# A nanobody against a Bacteroidota four-helix bundle

A methionine sits at the centre of this site, its flexible, nonpolar side chain within reach of all three CDR loops of the starting nanobody. It belongs to the target, a four-helix bundle protein from Bacteroidota.

Target sequence: MVLIEKAIMQDFRKLMVWQKAHQLVLEVYRVSNRFPKEEVYGLTNQLRRASVSIPANIAEGCGKYSDKDIANYFQISLGSLHETEYYFLLCKELGYLTPEEHASLQAVLQAIKAMLIRLIQKVRQAS

Starting nanobody: QVQLVESGGGLVQAGGSLRLSCAASGATISTLLMTWFRQAPGKEREFVAAVLDDPDDTTYLPSVKGRFTISRDNAKNTVYLQMSSLKPEDTAVYYCGGTSDPFLVDERVVKYWGQGTQVTVSS

Predicted starting complex, target first:
């Protein structure tokens, strides 16, 4: 990473991918409030945890010193993103999300995925 | 030589609307992250909105979300900021910016700046 970019990135709020991931989490909490109460400690909890891990691991990566460590945490975030994608599919197939809600969430998640992959490549390319 | 020229600023009463334009010349904006920043008197320049190469990929300063809309018209090489429900706190010089860095929303990575256009919102 170029030094000025690395310094700016220490504030994770400066990353567009973090901002989009944070907004996705807010939307996940909003839609999952309507899930059946029997899921509170089940699928609702699992979906929320996976989605929160996306911006949380980006933020943690931003606090790392080496490009290798930064990229490793962004890679962990990408893993949580794939886990969240599975839960979106499962929630749709169980009827907890309408097809329209799933399509909207999936579109945002795909945009985050693409940006995160490009960011990981940029961080690894610089080293 | 890349130039960005803002227009559409002016004086408006609180609750009113304005549309800012940023016309680019000397390069296409199609591959740039296009941004609006603003600077009120005595304050630091602050981020307002950004639009990526995908026109549906936008982000906003929380205090303007829902009131302001950034858009791009790559065929006209122009970026817009539609401002509605304007408040006196929105009074500032508005600057259009362009960067090849699609990841960061910070003035220090902005490569091209416009001259600014004044927006004044009276109470």
């Amino acid at each position: 990473m170029v030094l000025i970019e690395k310094a700016i990135m220490q504030d994770f709020r400066k990353l567009m991918v973090w901002q989009k991931a944070h907004q996705l989490v807010l939307e996940v909490y909003r839609v999952s409030n309507r899930f059946p109460k029997e899921e509170v400690y089940g699928l609702t909890n699992q979906l929320r945890r996976a989605s929160v891990s996306i911006p949380a691991n980006i933020a943690e990566g931003c606090g790392k010193y080496s490009d290798k460590d930064i990229a490793n945490y962004f890679q962990i975030s990408l893993g949580s993103l794939h886990e969240t994608e599975y839960y979106f599919l499962l929630c749709k197939e169980l009827g907890y999300l309408t097809p329209e809600e799933h399509a909207s969430l999936q579109a945002v998640l795909q945009a985050i995925k693409a940006m995160l992959i490009r960011l990981i490549q940029k961080v690894r390319q610089a080293s | 030589q890349v130039q960005l020229v803002e227009s559409g600023g002016g004086l408006v009463q609180a609750g009113g609307s304005l549309r800012l334009s940023c016309a680019a010349s000397g390069a296409t904006i199609s591959t740039l992250l296009m941004t609006w920043f603003r600077q009120a008197p005595g304050k630091e320049r602050e981020f307002v909105a950004a639009v990526l190469d995908d026109p549906d990929d936008t982000t906003y300063l929380p205090s303007v979300k829902g009131r302001f809309t950034i858009s791009r018209d790559n065929a006209k090489n122009t970026v817009y900021l539609q401002m509605s429900s304007l408040k006196p706190e929105d009074t500032a010089v508005y600057y259009c910016g362009g960067t090849s860095d699609p990841f960061l929303v910070d003035e220090r990575v902005v490569k091209y700046w416009g001259q600014g256009t004044q927006v004044t919102v009276s109470s």

All structures here are predictions, and each effect on binding is a judgement computed from the modelled interface, not a measurement. Numbering runs sequentially along each chain and follows no antibody scheme.

That methionine is M16, and the binder's L33, L52, T59 and V105 gather around it. In CDR3, the backbones of F103 and V105 hydrogen-bond to those of target M16 and K14. Binder D57, D101 and D106 form salt bridges with target K20, K122 and K14, respectively. Each round is compared with the reference, the best design so far.

## The surface around target K14 and I8

Round 1 combines L33V in CDR1 with D106N in CDR3, and the modelled interaction gets weaker. The shorter valine only grazes target M16, which also trades its contact with binder L52 for one with A50. Asparagine still rests against target I8 but, being uncharged, loses the salt bridge to K14. Either change could be responsible.

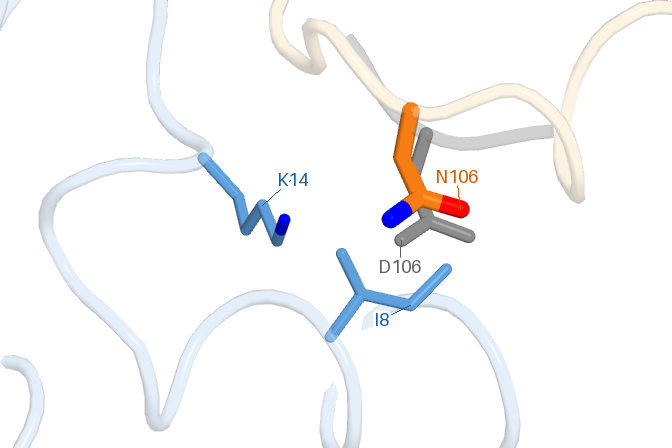
D106N beside target I8 and K14, with the old side chain gray, the new one orange and target residues blue. Here and below, any dashes link polar atoms that lie close in one sampled model; the description keeps to bonds found in a majority of the models.

Round 2 pairs D101I with D106N and gives a far poorer predicted binder. In the reference, D101 bridges to target K122 while lying near the like-charged E5. Isoleucine would remove that repulsion, but the pair deletes the acidic partners of both K122 and K14. The model cannot place this variant reliably, so its new contacts are unknown.

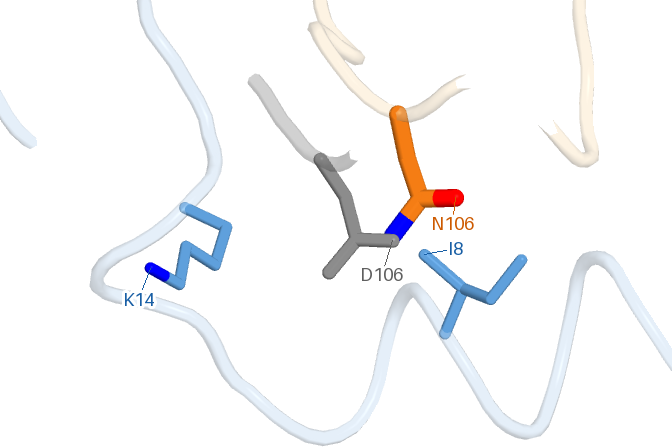
D106N with target I8 and K14.

In round 3, the CDR3 substitution V109S underperforms in silico. Valine only brushes target I8, and serine keeps no consistent contact. So small a loss explains little; the nonpolar side chain may also help support the loop.

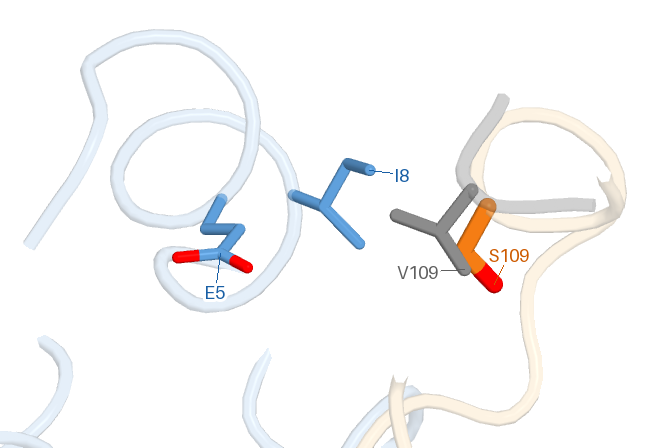
V109S with target E5 and I8.

Round 4 tests D106R alone, which is predicted to weaken binding sharply. No dependable pose emerges. Arginine would put a long, positive side chain where aspartate pairs with target K14, plausibly turning attraction into repulsion.

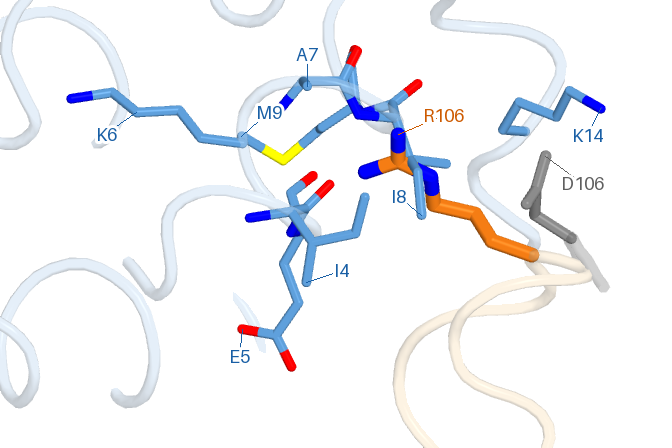
D106R laid onto the reference pose, with target residues including I8 and K14.

With V109N in round 5, the modelled interaction gets much weaker. The light touch on target I8 gives way to an uncertain placement of the whole nanobody. Both polar replacements thus do worse than valine, consistent with a role in shaping CDR3, though the contacts do not say why asparagine costs more.

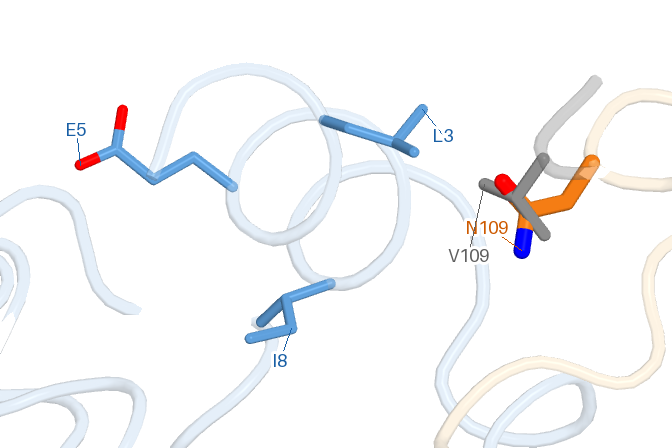
V109N with target L3, E5 and I8.

## Target M16 and the neighbouring CDR3 contacts

Round 6 brings together L52W in CDR2 and D106V, and the design underperforms badly in silico. The model finds no convincing arrangement. Tryptophan may be too bulky where leucine meets target M16, and valine cannot form the K14 salt bridge, but the two effects cannot be separated.

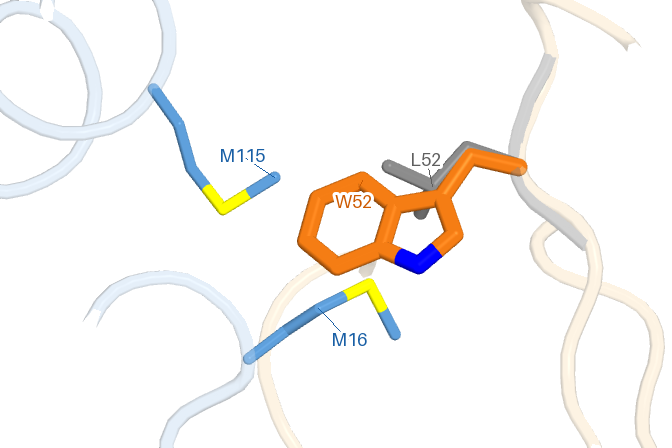
L52W laid onto the reference pose, with target M16 and M115.

F103W, in round 7, makes a poorer predicted binder. Phenylalanine lies against target L119 and the side chains of R118 and K122, whose long stems offer nonpolar surface. Tryptophan keeps the backbone bond to M16 but loses R118. Elsewhere, binder L52 gains target M115, the D57 salt bridge to K20 disappears, and binder R108 approaches the like-charged K14. The larger ring seems to shift the whole fit.

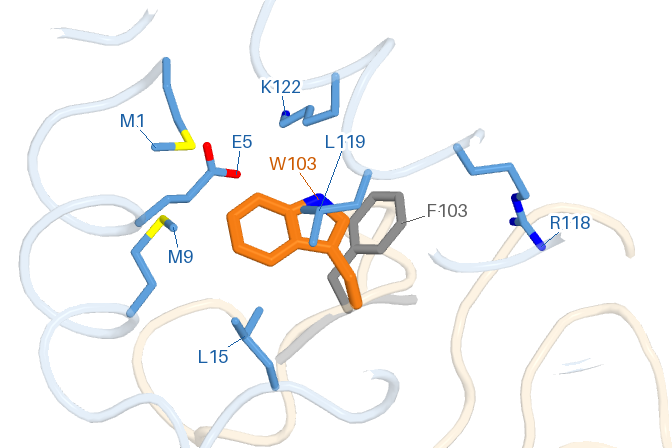
F103W among target residues including L15, R118, L119 and K122.

Round 8 makes D106G, which is predicted to weaken binding greatly. Glycine has no side chain to meet target I8 or pair with K14, and the pose becomes unreliable. It may also loosen the loop, but every replacement at 106 shares the loss of negative charge, which suggests that the salt bridge matters.

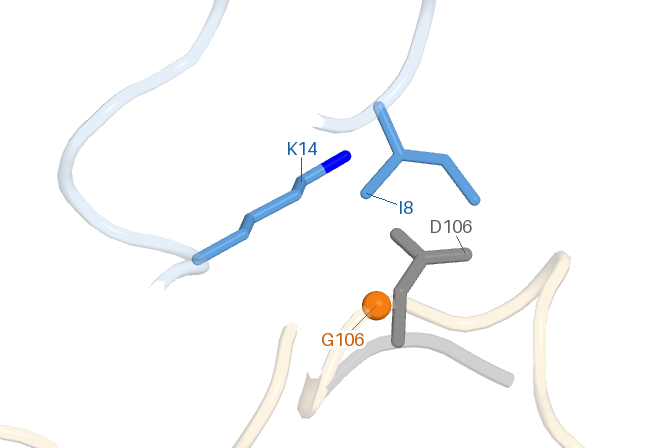
D106G with target I8 and K14.

In round 9, F103V gives a much poorer predicted binder. The model no longer settles on a pose. A short, branched valine probably cannot span the surface that phenylalanine covers across target R118, L119 and K122.

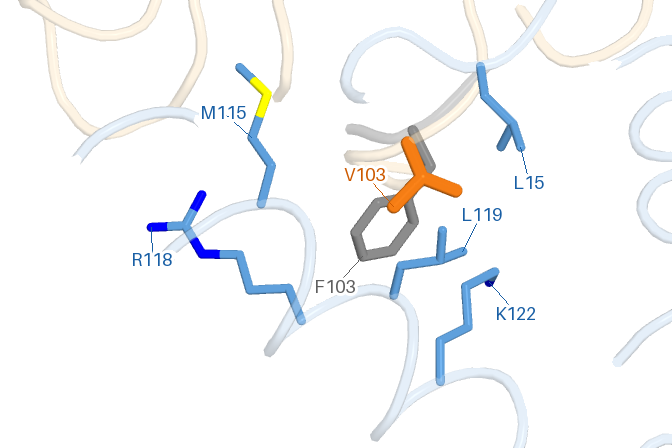
F103V with target L15, M115, R118, L119 and K122.

Round 10 tries F103L, and the modelled interaction weakens. Leucine keeps the backbone bond to target M16 and still reaches R118, L119 and K122, so the contacts alone do not explain the drop. A flat phenyl ring may simply fit more closely than either smaller or larger side chains.

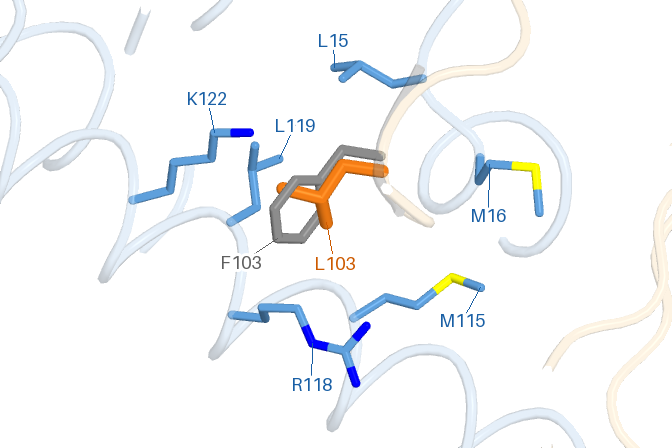
F103L with target residues including M16, R118, L119 and K122.

## CDR2 and CDR3 across the two helices

In round 11, the CDR2 substitution T58S outperforms in silico and becomes the reference. Threonine makes only glancing contact with target K20, whereas serine hydrogen-bonds to it through its backbone. Binder D57 also gains contact with target M115. Dropping a methyl group may let the loop settle closer.

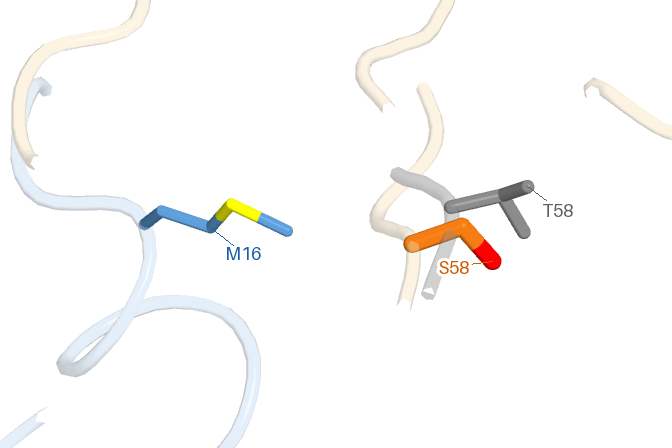
T58S with target M16.

Round 12 adds P55V and F103I, and the result is a far poorer predicted binder. In CDR2, proline nestles against target A111, A114 and M115, while valine makes no lasting contact. Isoleucine at 103 retains the M16 backbone bond and touches L119 and K122, but loses R118. Both changes reduce contact with the same target helix, and neither can be blamed alone.

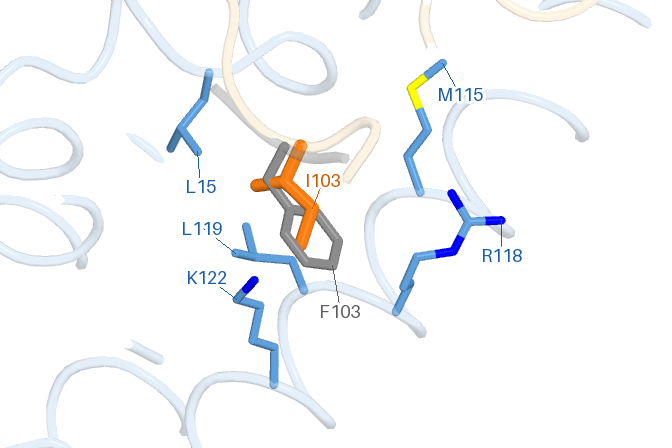
F103I with target L15, M115, R118, L119 and K122.

P102Q, the CDR3 substitution in round 13, is predicted to strengthen binding and is carried forward. Glutamine, like proline, only skims target R118, and binder D101 loses its salt bridge to K122. The contacts do not account for the gain, although removing proline's backbone constraint might ease the loop's fit. The K122 bridge appears dispensable in this setting.

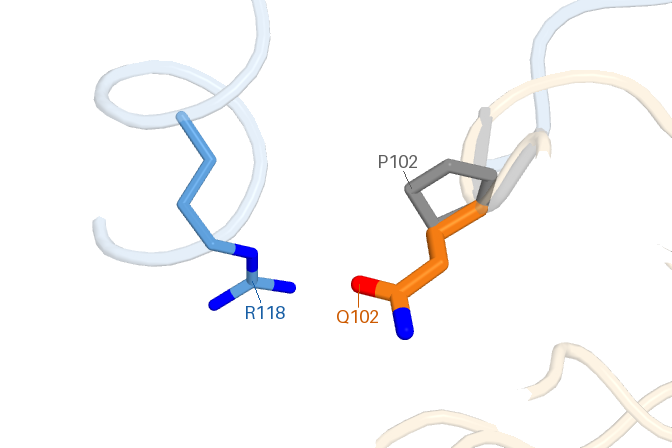
P102Q with target R118.

Round 14 introduces L104Q, which underperforms in silico. Leucine fills a largely nonpolar patch formed by target E5, I8, M9, K14 and L15, and the polar glutamine keeps only I8. The D106 salt bridge to K14 also goes. Binder A50 and V105 gain contact with M16, V109 gains I8, and D101 no longer sits close to E5, but these shifts apparently do not compensate.

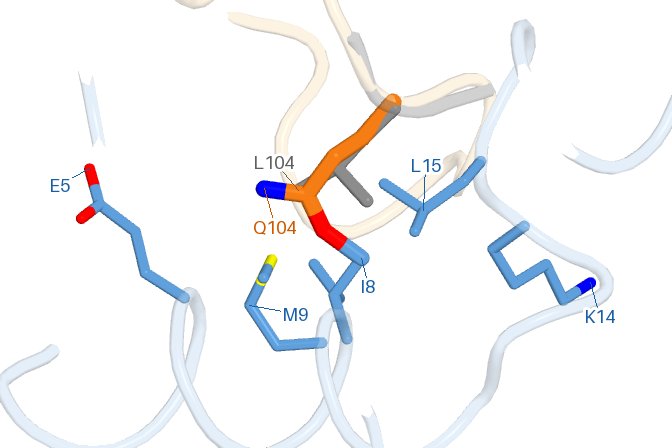
L104Q with target E5, I8, M9, K14 and L15.

In round 15, D53G and V105T together make a better predicted binder, which becomes the reference. Threonine resembles valine in shape and keeps the backbone bond to target K14, while its hydroxyl allows new hydrogen bonds to the K14 backbone and Q19.

Position 53 has no stable target contact before or after, yet CDR2 rearranges. Binder L52 gains M115, P55 gains A111, and the D54 backbone bonds to R118. Meanwhile, binder L33 leaves M16 and the D56 backbone releases K20. Glycine's flexibility could permit this shift, but neither substitution is tested alone.

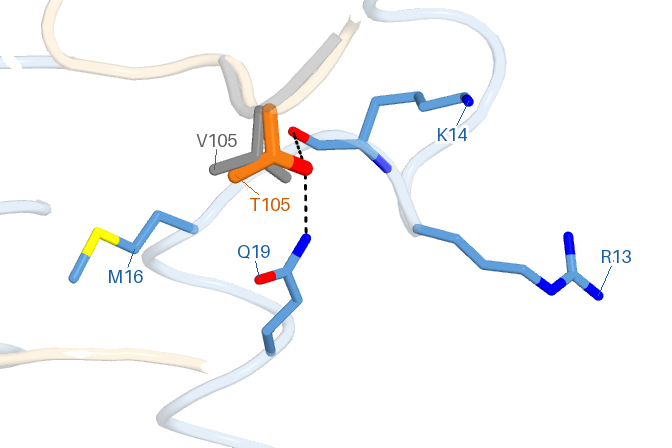
V105T with target R13, K14, M16 and Q19.

## The assembled interface

The best design overall carries D53G, T58S, P102Q and V105T. It is a far better predicted binder than the starting nanobody, and its interface is modelled with confidence.

Final nanobody: QVQLVESGGGLVQAGGSLRLSCAASGATISTLLMTWFRQAPGKEREFVAAVLGDPDDSTYLPSVKGRFTISRDNAKNTVYLQMSSLKPEDTAVYYCGGTSDQFLTDERVVKYWGQGTQVTVSS

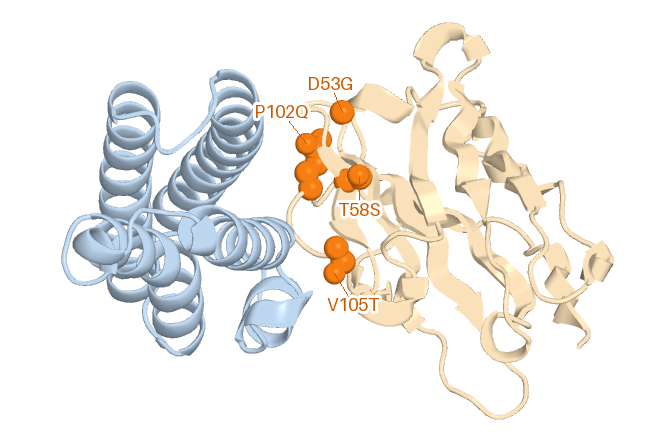
The whole final complex, with the target pale blue, the binder pale orange and side chains that differ from the start as orange spheres.

## What this target wants from a binder

The predictions favor a CDR3 that pairs its backbone with target K14 and M16 and keeps three side chains: phenylalanine at 103 against R118, L119 and K122; leucine at 104 in the patch around I8, M9 and L15; and aspartate at 106 opposite K14. Valine at 109 is preferred despite its marginal contact, and glutamine outperforms proline at 102. Threonine at 105 adds polar contacts, though its support comes only alongside glycine at 53.

In CDR2, the favored design sets L52 against target M16 and M115, and P55 against A111, A114 and M115. Binder D57 and the S58 backbone engage K20. Binder T59 touches M16 and hydrogen-bonds to Q19, while framework K65 bonds to target Q23.

The predictions argue against removing or reversing the charge at 106, making 103 larger or smaller, and placing polar side chains at 104 or 109. The substitutions tried at 33, 52, 55 and 101 appear only in pairs that underperform, so their individual effects remain open.